The target is the restriction system protein Mrr-like N-terminal domain-containing protein from Actinomycetota.

Target sequence (residues unprefixed): MSRRDLVHILDALWTASGGRPNVGMSVSDLDIAIGRGRRDMRTPLNLQSLNEDGRAAPLPDGTWALTPAGIDWLKQDRELSDR

Starting antibody Fv (heavy chain H:, light chain L:, each numbered sequentially): VH: QVQLVQSGAEVKKPGSSVKVSCKASGGTFSDYESNWVRQAPGQGLEWMGGIIVAEDMINYAQKFQGRVTITADKSTSTAYMELSSLRSEDTAVYYCARIPSPEEPDDDDEEVWGQGTTVTVSS VL: QSVLTQPPSASGTPGQRVTISCSGSSSNIGGTWVNWYQQLPGTAPKLLIYDDKKRPSGVPDRFSGSKSGTSASLAISGLQSEDEADYYCAAIDVSTAAAVFGGGIKLTVL

Predicted starting complex, target first:
């Protein structure tokens, strides 16, 4: 699983939510946002990995959202690029 | 357009393995997702697993985990599915299907299915 | 049983409109895309509808797909004898990272 792809998904979820938890995005809309125009297993597998790490979670409506831990992780990742 | 041609029918003994090939021809799939679906006589479609070739990302249906191996060869545009420890209930038609990668610019590319490979497992 | 639920059969007469249903969950139909496949006797499945409602090139506009919540429907208007086939819904289940199918529905044209 590419770290770049996982960060790209987290960034898309951030943009859609304004950096807030529990604001979801469908897998279909997420594919569009990250430039994946074809419907395949890549995004579902990436989301499964993020869920296992506690950084994203499914909502009851089938959309996916950042968790508080995912938000904190992404902030830290962005700050490391300043070094 | 792209056509998928699968290997020929096989008759197998229980406990053996079968490897089915699926070769693309007539078009240019440089990157793709390849899926394997089987259908037992008189039954519905059952997904076995798939591979995203560019990423070498492979996933298997839980039912087949440990018995199925899916591989692809980009240089020959051929995908393979091997099923081991065959049982009579593995008697089915095995299909391959391909979807172009999301990185392909042509949204008119369709999911394409092979003709199917009949595998008969008999004692 | 199949992960997605379809009735086992349906019937109609030529010219009639028939609707074929498919039920799933928030982890599949509710969270991803629905494809529909037509399988004529003795042939490989053919993609009929993808991404909930889009038709591949060559599929007539009398076939239409829709989705609401965790359920999907395929509608066939102007039913023809050649529409007699098995129809399968399919989706991605994000909780298992797997493609999932309905059990299939046999459509008979009387």
């Amino acid at each position: 699983m590419s770290r770049r792809d996982l960060v790209h998904i987290l960034d898309a979820l951030w943009t859609a939510s304004g950096g807030r938890p529990n604001v979801g995005m469908s897998v279909s809309d997420l594919d569009i946002a990250i430039g994946r125009g074809r419907r395949d297993m890549r995004t579902p597998l990436n989301l499964q990995s993020l869920n296992e790490d506690g950084r994203a979670a499914p909502l009851p409506d089938g959309t996916w959202a950042l968790t508080p831990a995912g938000i904190d992780w992404l902030k830290q990742d962005r700050e490391l690029s300043d070094r | 357009q792209v056509q998928l041609v699968q290997s020929g029918a096989e008759v197998k003994k229980p406990g053996s393995s079968v490897k089915v090939s699926c070769k693309a021809s007539g078009g240019t799939f440089s990157d793709y997702e390849s899926n394997w679906v089987r259908q037992a006589p008189g039954q519905g479609l059952e997904w076995m697993g798939g591979i995203i070739v560019a990423e070498d990302m492979i996933n298997y249906a839980q039912k087949f985990q440990g018995r199925v191996t899916i591989t692809a060869d980009k240089s020959t545009s051929t995908a393979y599915m091997e099923l081991s420890s065959l049982r009579s209930e593995d008697t089915a038609v095995y299909y391959c299907a391909r979807i172009p990668s999301p990185e392909e610019p042509d949204d008119d590319d369709e999911e394409v299915w092979g003709q199917g490979t009949t595998v008969t497992v008999s004692s | 049983q199949s992960v997605l639920t379809q009735p086992p059969s349906a019937s109609g007469t030529p010219g009639q409109r028939v609707t074929i249903s498919c039920s799933g969950s928030s982890s599949n139909i509710g969270g991803t895309w629905v494809n529909w496949y037509q399988q004529l006797p003795g042939t490989a499945p053919k993609l009929l509808i993808y991404d909930d409602k889009k038709r591949p090139s060559g599929v007539p506009d009398r076939f239409s797909g829709s989705k609401s919540g965790t359920s999907a429907s395929l509608a066939i208007s102007g039913l023809q004898s050649e529409d007699e086939a098995d129809y399968y819904c399919a989706a991605i289940d994000v909780s298992t990272a797997a493609a999932v199918f309905g059990g299939g529905i046999k459509l008979t044209v009387l």

All structures and binding outcomes here are predictions, with no experimental measurements behind them.

## Mutant 1

Following L:Gly31→Lys/L:Thr32→Val/L:Ala98→Leu, the binder is predicted to bind far less tightly than the starting design, which remains the template. Originally, L:Thr32 rests against Val27, L:Gly31 grazes it, and L:Ala98 grazes Met41. The mutant has no reliable pose, so crowding by the larger side chains is only a possibility.

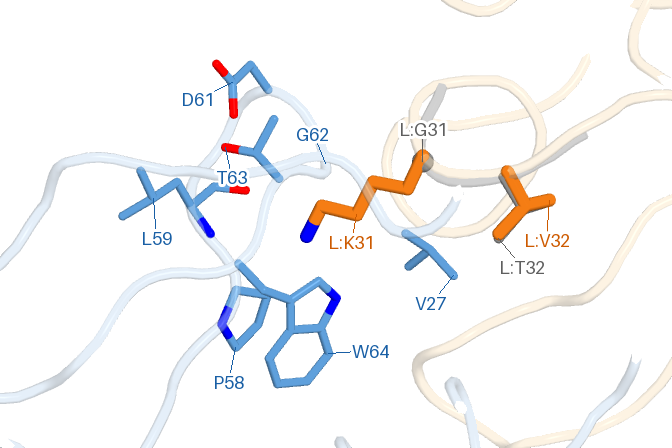
L:Gly31→Lys/L:Thr32→Val is overlaid on the template pose near Val27 and Trp64, with old side chains gray, new ones orange and target residues blue. Here and below, any dashes link polar atoms that lie close in one sampled model; the text counts only contacts that most of the models share.

## Mutant 2

With H:Ile52→Arg/H:Glu55→Arg/H:Ile99→Leu, predicted affinity falls sharply, and the template stays. H:Ile52 lies against Met41 and Arg42, H:Glu55 near Asp5, and H:Ile99 against Arg38. Any relief of repulsion from Asp5 may be outweighed by placing positive charge beside Arg42, although the mutant cannot be positioned with confidence.

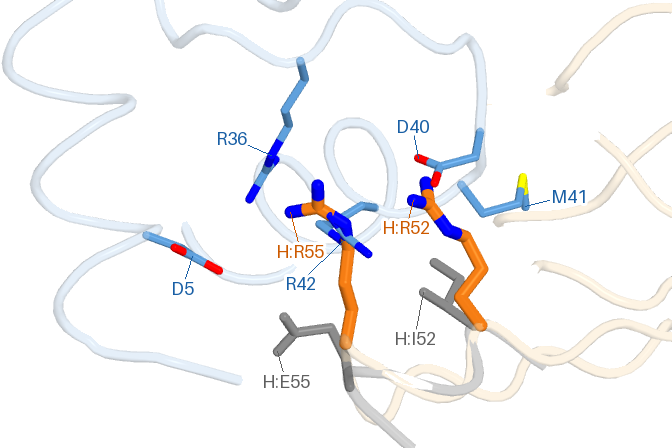
H:Ile52→Arg/H:Glu55→Arg is overlaid on the template pose with Asp5, Met41 and Arg42.

## Mutant 3

For H:Asp31→Arg/L:Ile92→Leu, the prediction is weaker binding, and neither change is kept. In the template, H:Asp31 brushes Arg42, while L:Ile92 sits against Met41 and Pro44. Charge repulsion or an altered hydrophobic fit could be responsible, but no dependable pose distinguishes them.

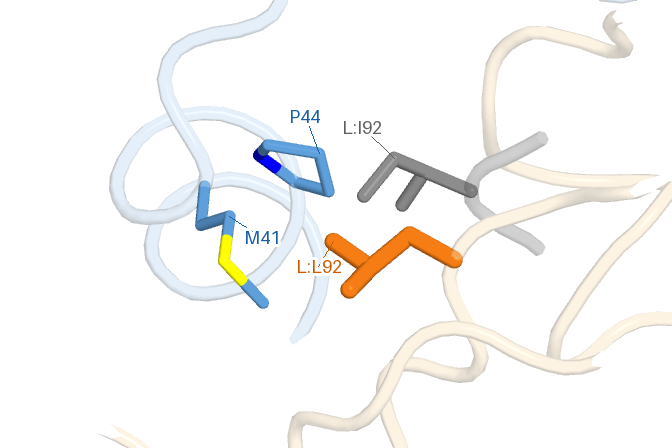
L:Ile92→Leu is shown with Met41 and Pro44.

## Mutant 4

H:Glu55→Leu/H:Pro100→Ala/L:Thr32→Asp seems to diminish predicted affinity greatly and is dropped. It removes an acid near Asp5, replaces a proline that skims Arg38, and puts a charge where threonine meets Val27. The new pose is uncertain, but a carboxylate beside valine and a looser loop are both plausible costs.

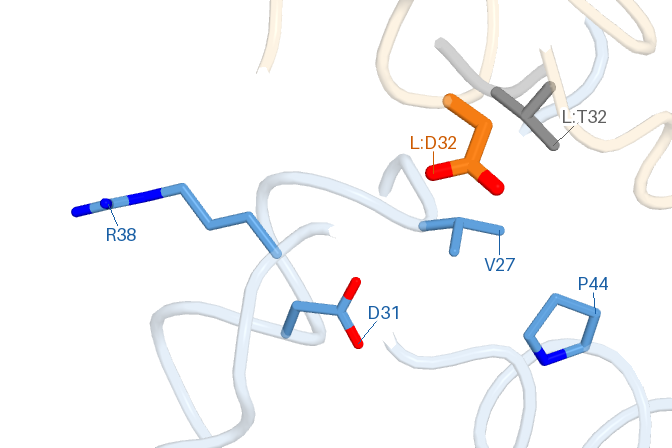
L:Thr32→Asp is shown with Val27, Asp31, Arg38 and Pro44.

## Mutant 5

Following H:Ile99→His/L:Ala97→Val, the binder is expected to bind more tightly and becomes the template. L:Ala97 reaches only Gln48, whereas valine also covers Pro44 and Leu45, a nonpolar helical patch suited to a branched side chain. H:His99 trades packing against Arg38 for light contact with Arg38 and Arg39. Elsewhere, L:Trp33 gains contact with Ile32 and a hydrogen bond to Asp31. Neither change can be credited alone.

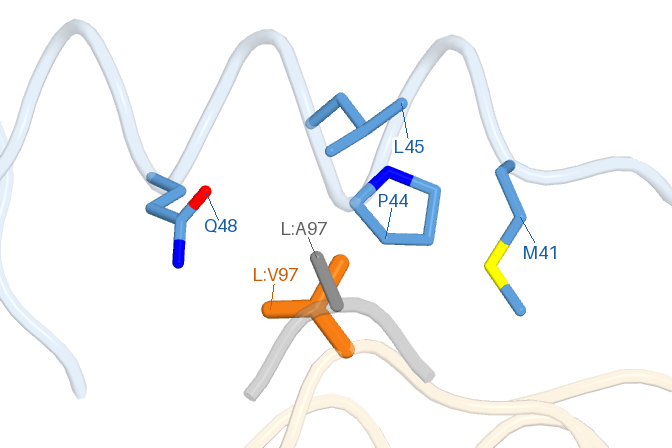
L:Ala97→Val is shown with Pro44, Leu45 and Gln48.

## Mutant 6

With L:Trp33→Phe/L:Val94→Leu, computed affinity roughly matches that of the template, which is retained. L:Phe33 still meets Ser28, Asp31 and Ile32, but loses the hydrogen bond to Asp31 and exchanges Arg39 for Gly37. L:Leu94 adds Pro44 to the existing Val27 contact. Either the hydrogen bond matters little or other gains offset it.

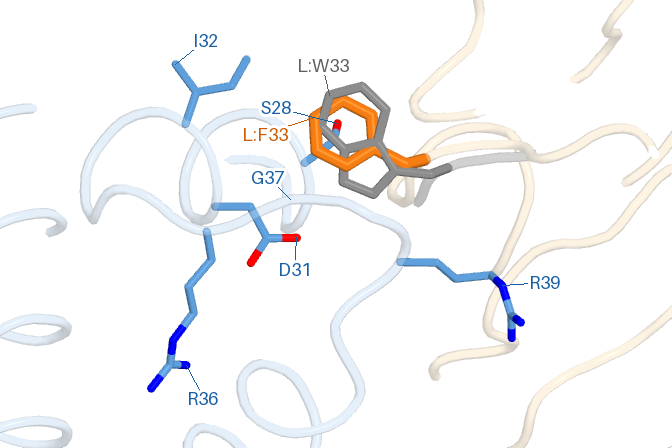
L:Trp33→Phe is shown with Ser28, Asp31, Ile32 and Gly37.

## Mutant 7

For H:Asn59→Arg/L:Trp33→Asp/L:Val94→Gln, the prediction is weaker binding, so the template stands. H:Arg59 keeps Leu45 and adds Met41, while L:Gln94 leaves Val27 for Pro44 and hydrogen bonds with Gln48 and Gly62. L:Asp33 hydrogen bonds to Ser28 but gives up the ring's contacts with Asp31, Ile32 and Arg39. The new polar bonds apparently do not repay the lost packing.

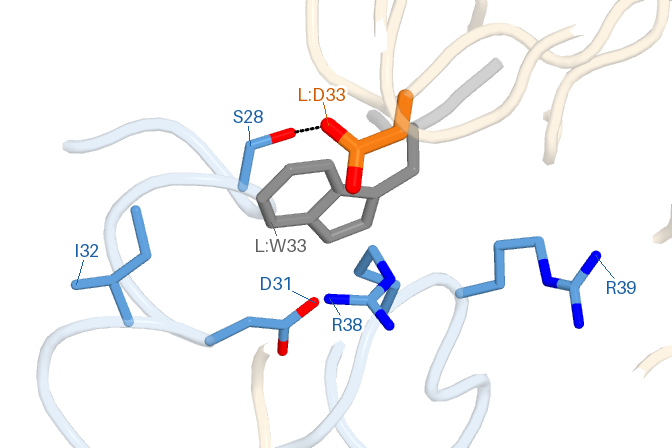
L:Trp33→Asp is shown with Ser28, Asp31, Ile32 and Arg39.

## Mutant 8

H:Met57→Glu appears to diminish modelled affinity severely and is discarded. The methionine lies against Met1, Arg42 and Leu45. Although the mutant yields no trustworthy pose, this single change suggests that the site needs nonpolar contact more than a charge partner for Arg42.

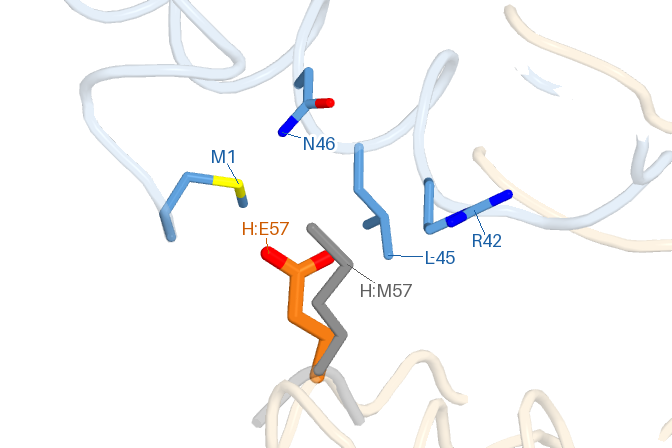
H:Met57→Glu is overlaid on the template pose with Met1, Arg42 and Leu45.

## Mutant 9

Following L:Gly31→Trp/L:Ala99→Met, the binder is predicted to bind far less tightly, leaving the template in place. L:Gly31 forms main-chain hydrogen bonds with Val27 and Ser28, and L:Ala99 just reaches Met41. Added bulk may prevent that close backbone approach, though the mutant's placement is unresolved.

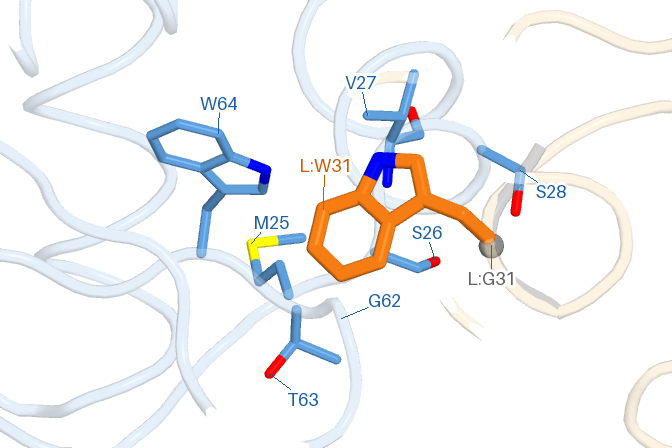
L:Gly31→Trp is overlaid on the template pose with Val27, Ser28 and Trp64.

## Mutant 10

With L:Val97→Leu, predicted affinity increases, and this mutant becomes the template. Leucine keeps Pro44 and Gln48 but loses Leu45, so its own contacts do not explain the gain. Adjustments elsewhere may contribute: H:Glu33 forms a salt bridge with Arg38, and H:Tyr32 and L:Ser26 hydrogen bond to Asp40 and the Pro60 backbone, respectively, although bonds to Ser28 and Asp31 disappear.

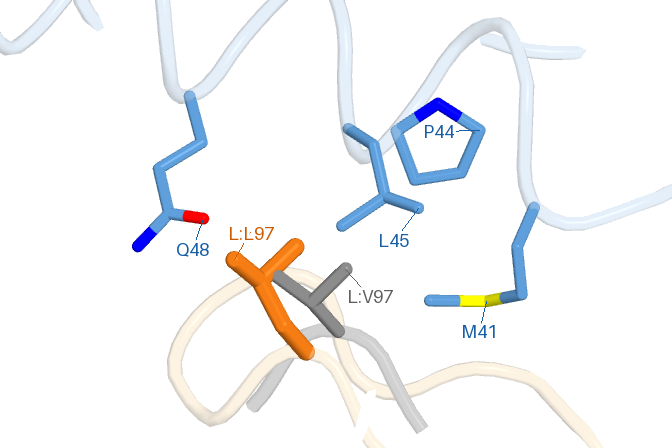
L:Val97→Leu is shown with Pro44, Leu45 and Gln48.

## Mutant 11

For H:Ser101→Leu/L:Trp33→Phe/L:Ala91→Tyr, the prediction is improved binding, and all three changes enter the template. H:Leu101 leans on Arg42, whereas serine only brushes Arg38. The ring at L:33 moves from Val27, Arg39 and Asp40 to Ser28, Asp31, Ile32 and Gly37. Neither residue at L:91 makes lasting target contact. The pose shifts, bringing H:His99 against Arg39 and bonding H:Glu33 to the Met41 backbone in place of its salt bridge. The gain cannot be assigned to one change.

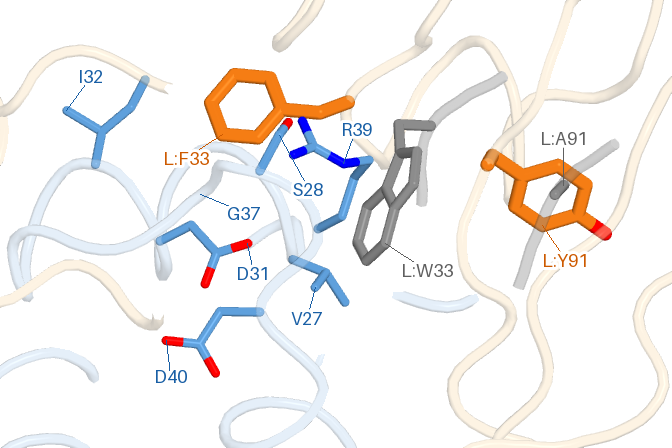
L:Trp33→Phe/L:Ala91→Tyr is shown with Ser28, Asp31, Ile32, Gly37 and Arg39.

## Mutant 12

H:His99→Thr/L:Phe33→Trp seems to reduce computed affinity greatly and is not kept. H:Thr99 scarcely reaches Arg39, which histidine lies against. L:Trp33 keeps Ser28 but leaves Asp31, Ile32 and Gly37 for Val27, Arg39, Asp40 and Pro44, and the bond from H:Glu33 to Met41 is lost. Either change could unsettle the shifted pose.

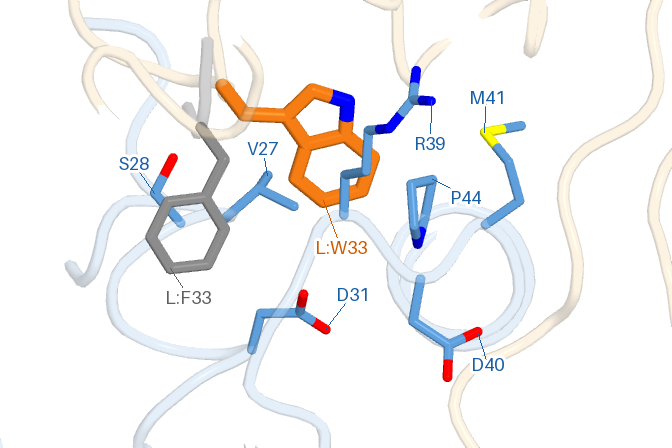
L:Phe33→Trp is shown with Val27, Ser28, Arg39 and Asp40.

## Mutant 13

Following H:His99→Ile/H:Leu101→Ser/L:Phe33→Tyr, the binder is expected to bind much less tightly, and the template holds. The heavy-chain reversions replace side chains resting on Arg39 and Arg42, while tyrosine adds a hydroxyl to the ring beside Ile32 and Gly37. No reliable pose shows which matters most.

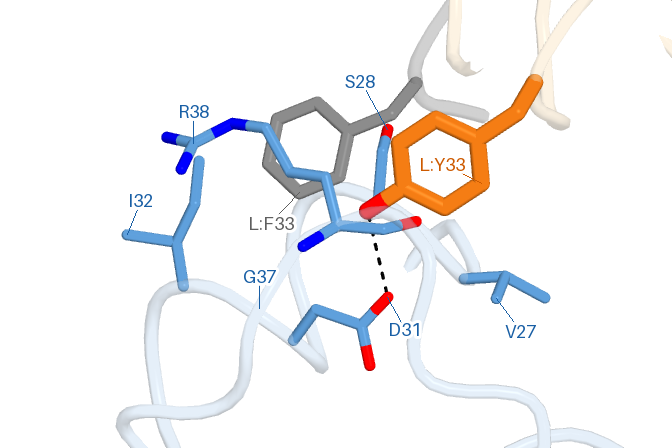
L:Phe33→Tyr is shown with Ser28, Asp31, Ile32 and Gly37.

## Mutant 14

With H:Leu101→Val/L:Ala99→Asp, predicted affinity drops far below that of the template, which stays. Valine may be too short to preserve leucine's contact with Arg42, and aspartate introduces charge where alanine skims nonpolar Met41. Both readings are tentative because the mutant's pose is uncertain.

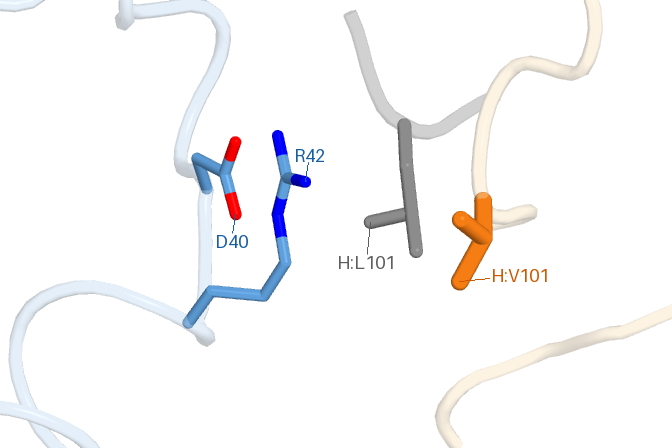
H:Leu101→Val is shown with Asp40 and Arg42.

## Mutant 15

For H:Glu33→Gln/L:Phe33→Trp/L:Leu97→Ala, the prediction is much weaker binding, and the changes are dropped. H:Gln33 preserves the bond to the Met41 backbone, and L:Trp33 loses Gly37 but hydrogen bonds to Asp31. L:Ala97 still touches Pro44 and Leu45 but no longer Gln48. A cost from shortening L:97 would fit mutants 5 and 10, though lost contacts from H:Asp109 and L:Asp51 to Arg38 may also count.

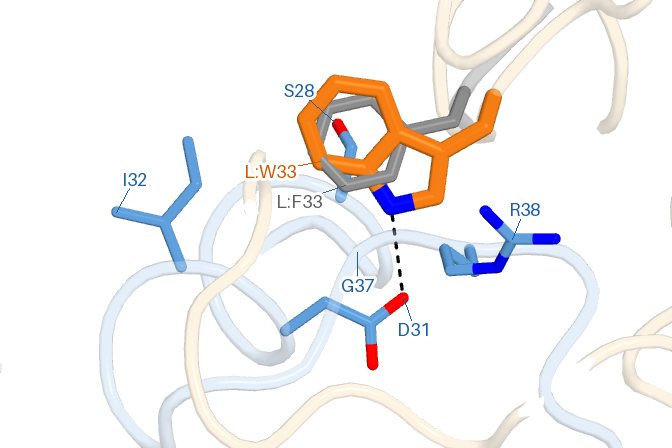
L:Phe33→Trp is shown with Ser28, Asp31, Ile32 and Gly37.

## Mutant 16

H:Glu104→Asn seems to leave predicted affinity essentially intact, and the template keeps its glutamate. Both side chains only graze Arg38, suggesting that this charge contributes little. Contacts elsewhere rearrange without an evident net effect.

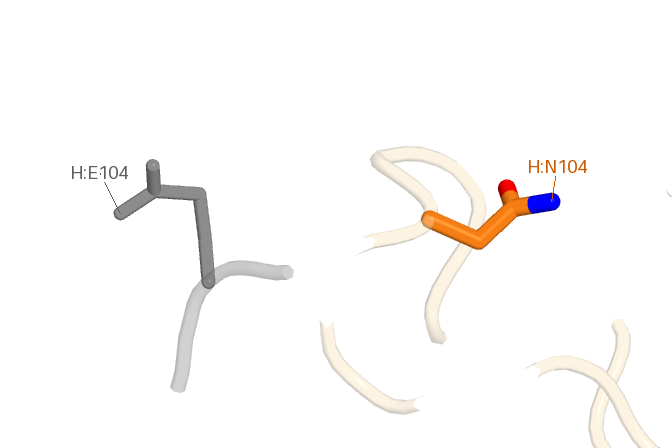
H:Glu104→Asn is shown with the template overlaid on the new pose and no target residue close enough to draw.

## Mutant 17

Following H:His99→Tyr, the binder is predicted to bind far less tightly, so histidine stays. Tyrosine makes only glancing contact with Arg39, and both the H:Asp109 salt bridge to Arg39 and the H:Glu33 bond to Met41 disappear. The larger ring probably fits poorly within this polar network.

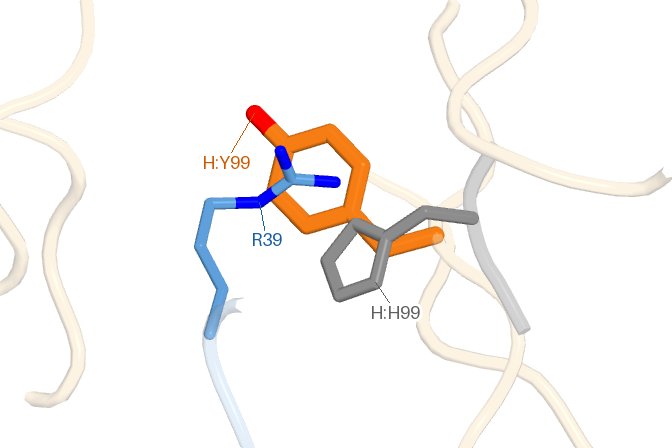
H:His99→Tyr is shown beside Arg39, with the template overlaid on the new pose.

## Mutant 18

With L:Thr32→Leu, computed affinity is about level with the template, and the change is not adopted. Threonine now only brushes Val27 and Ser28, whereas leucine settles against Val27. The extra nonpolar contact apparently adds little.

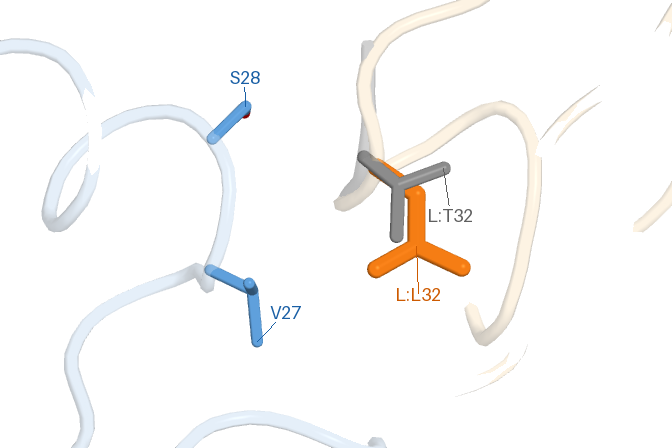
L:Thr32→Leu is shown with Val27 and Ser28.

## Final design and target preferences

The best design is mutant 11, predicted to bind far more tightly than the start, with a confidently modelled interface. It carries H:Ile99→His/H:Ser101→Leu/L:Trp33→Phe/L:Ala91→Tyr/L:Ala97→Leu.

Final sequence: VH: QVQLVQSGAEVKKPGSSVKVSCKASGGTFSDYESNWVRQAPGQGLEWMGGIIVAEDMINYAQKFQGRVTITADKSTSTAYMELSSLRSEDTAVYYCARHPLPEEPDDDDEEVWGQGTTVTVSS VL: QSVLTQPPSASGTPGQRVTISCSGSSSNIGGTFVNWYQQLPGTAPKLLIYDDKKRPSGVPDRFSGSKSGTSASLAISGLQSEDEADYYCAYIDVSTLAAVFGGGIKLTVL

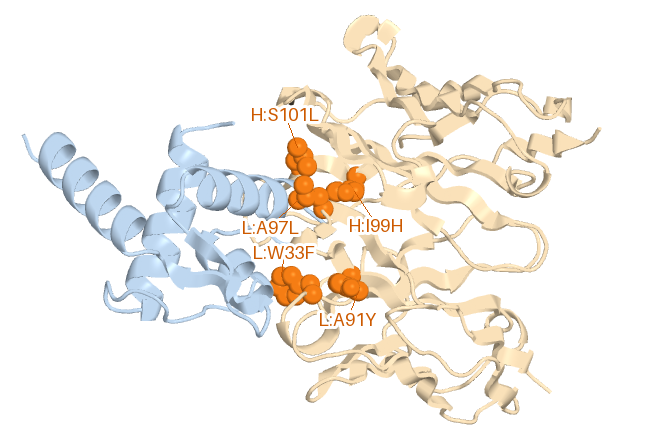
The final complex is shown with the target pale blue, the binder pale orange and side chains that differ from the start as orange spheres.

The predictions favor nonpolar side chains around Met41, Pro44 and Leu45. Single changes support leucine over valine at L:97 and methionine over glutamate at H:57, while H:Ile52, L:Ile92 and L:Val94 complete this surface. At the target's basic loop, they favor histidine at H:99 against Arg39, which also forms salt bridges with H:Asp109 and H:Glu111. Evidence from combined changes, which is less certain, points to leucine at H:101 against Arg42, phenylalanine at L:33 against Ile32 and Gly37, and glycine at L:31 beside the backbone of Val27 and Ser28.

H:104 tolerates asparagine and L:32 leucine, without predicted benefit. The predictions argue against new charges at nonpolar contacts, tyrosine at H:99 and, more tentatively, bulk at L:31 or trading the ring at L:33 for a small polar side chain.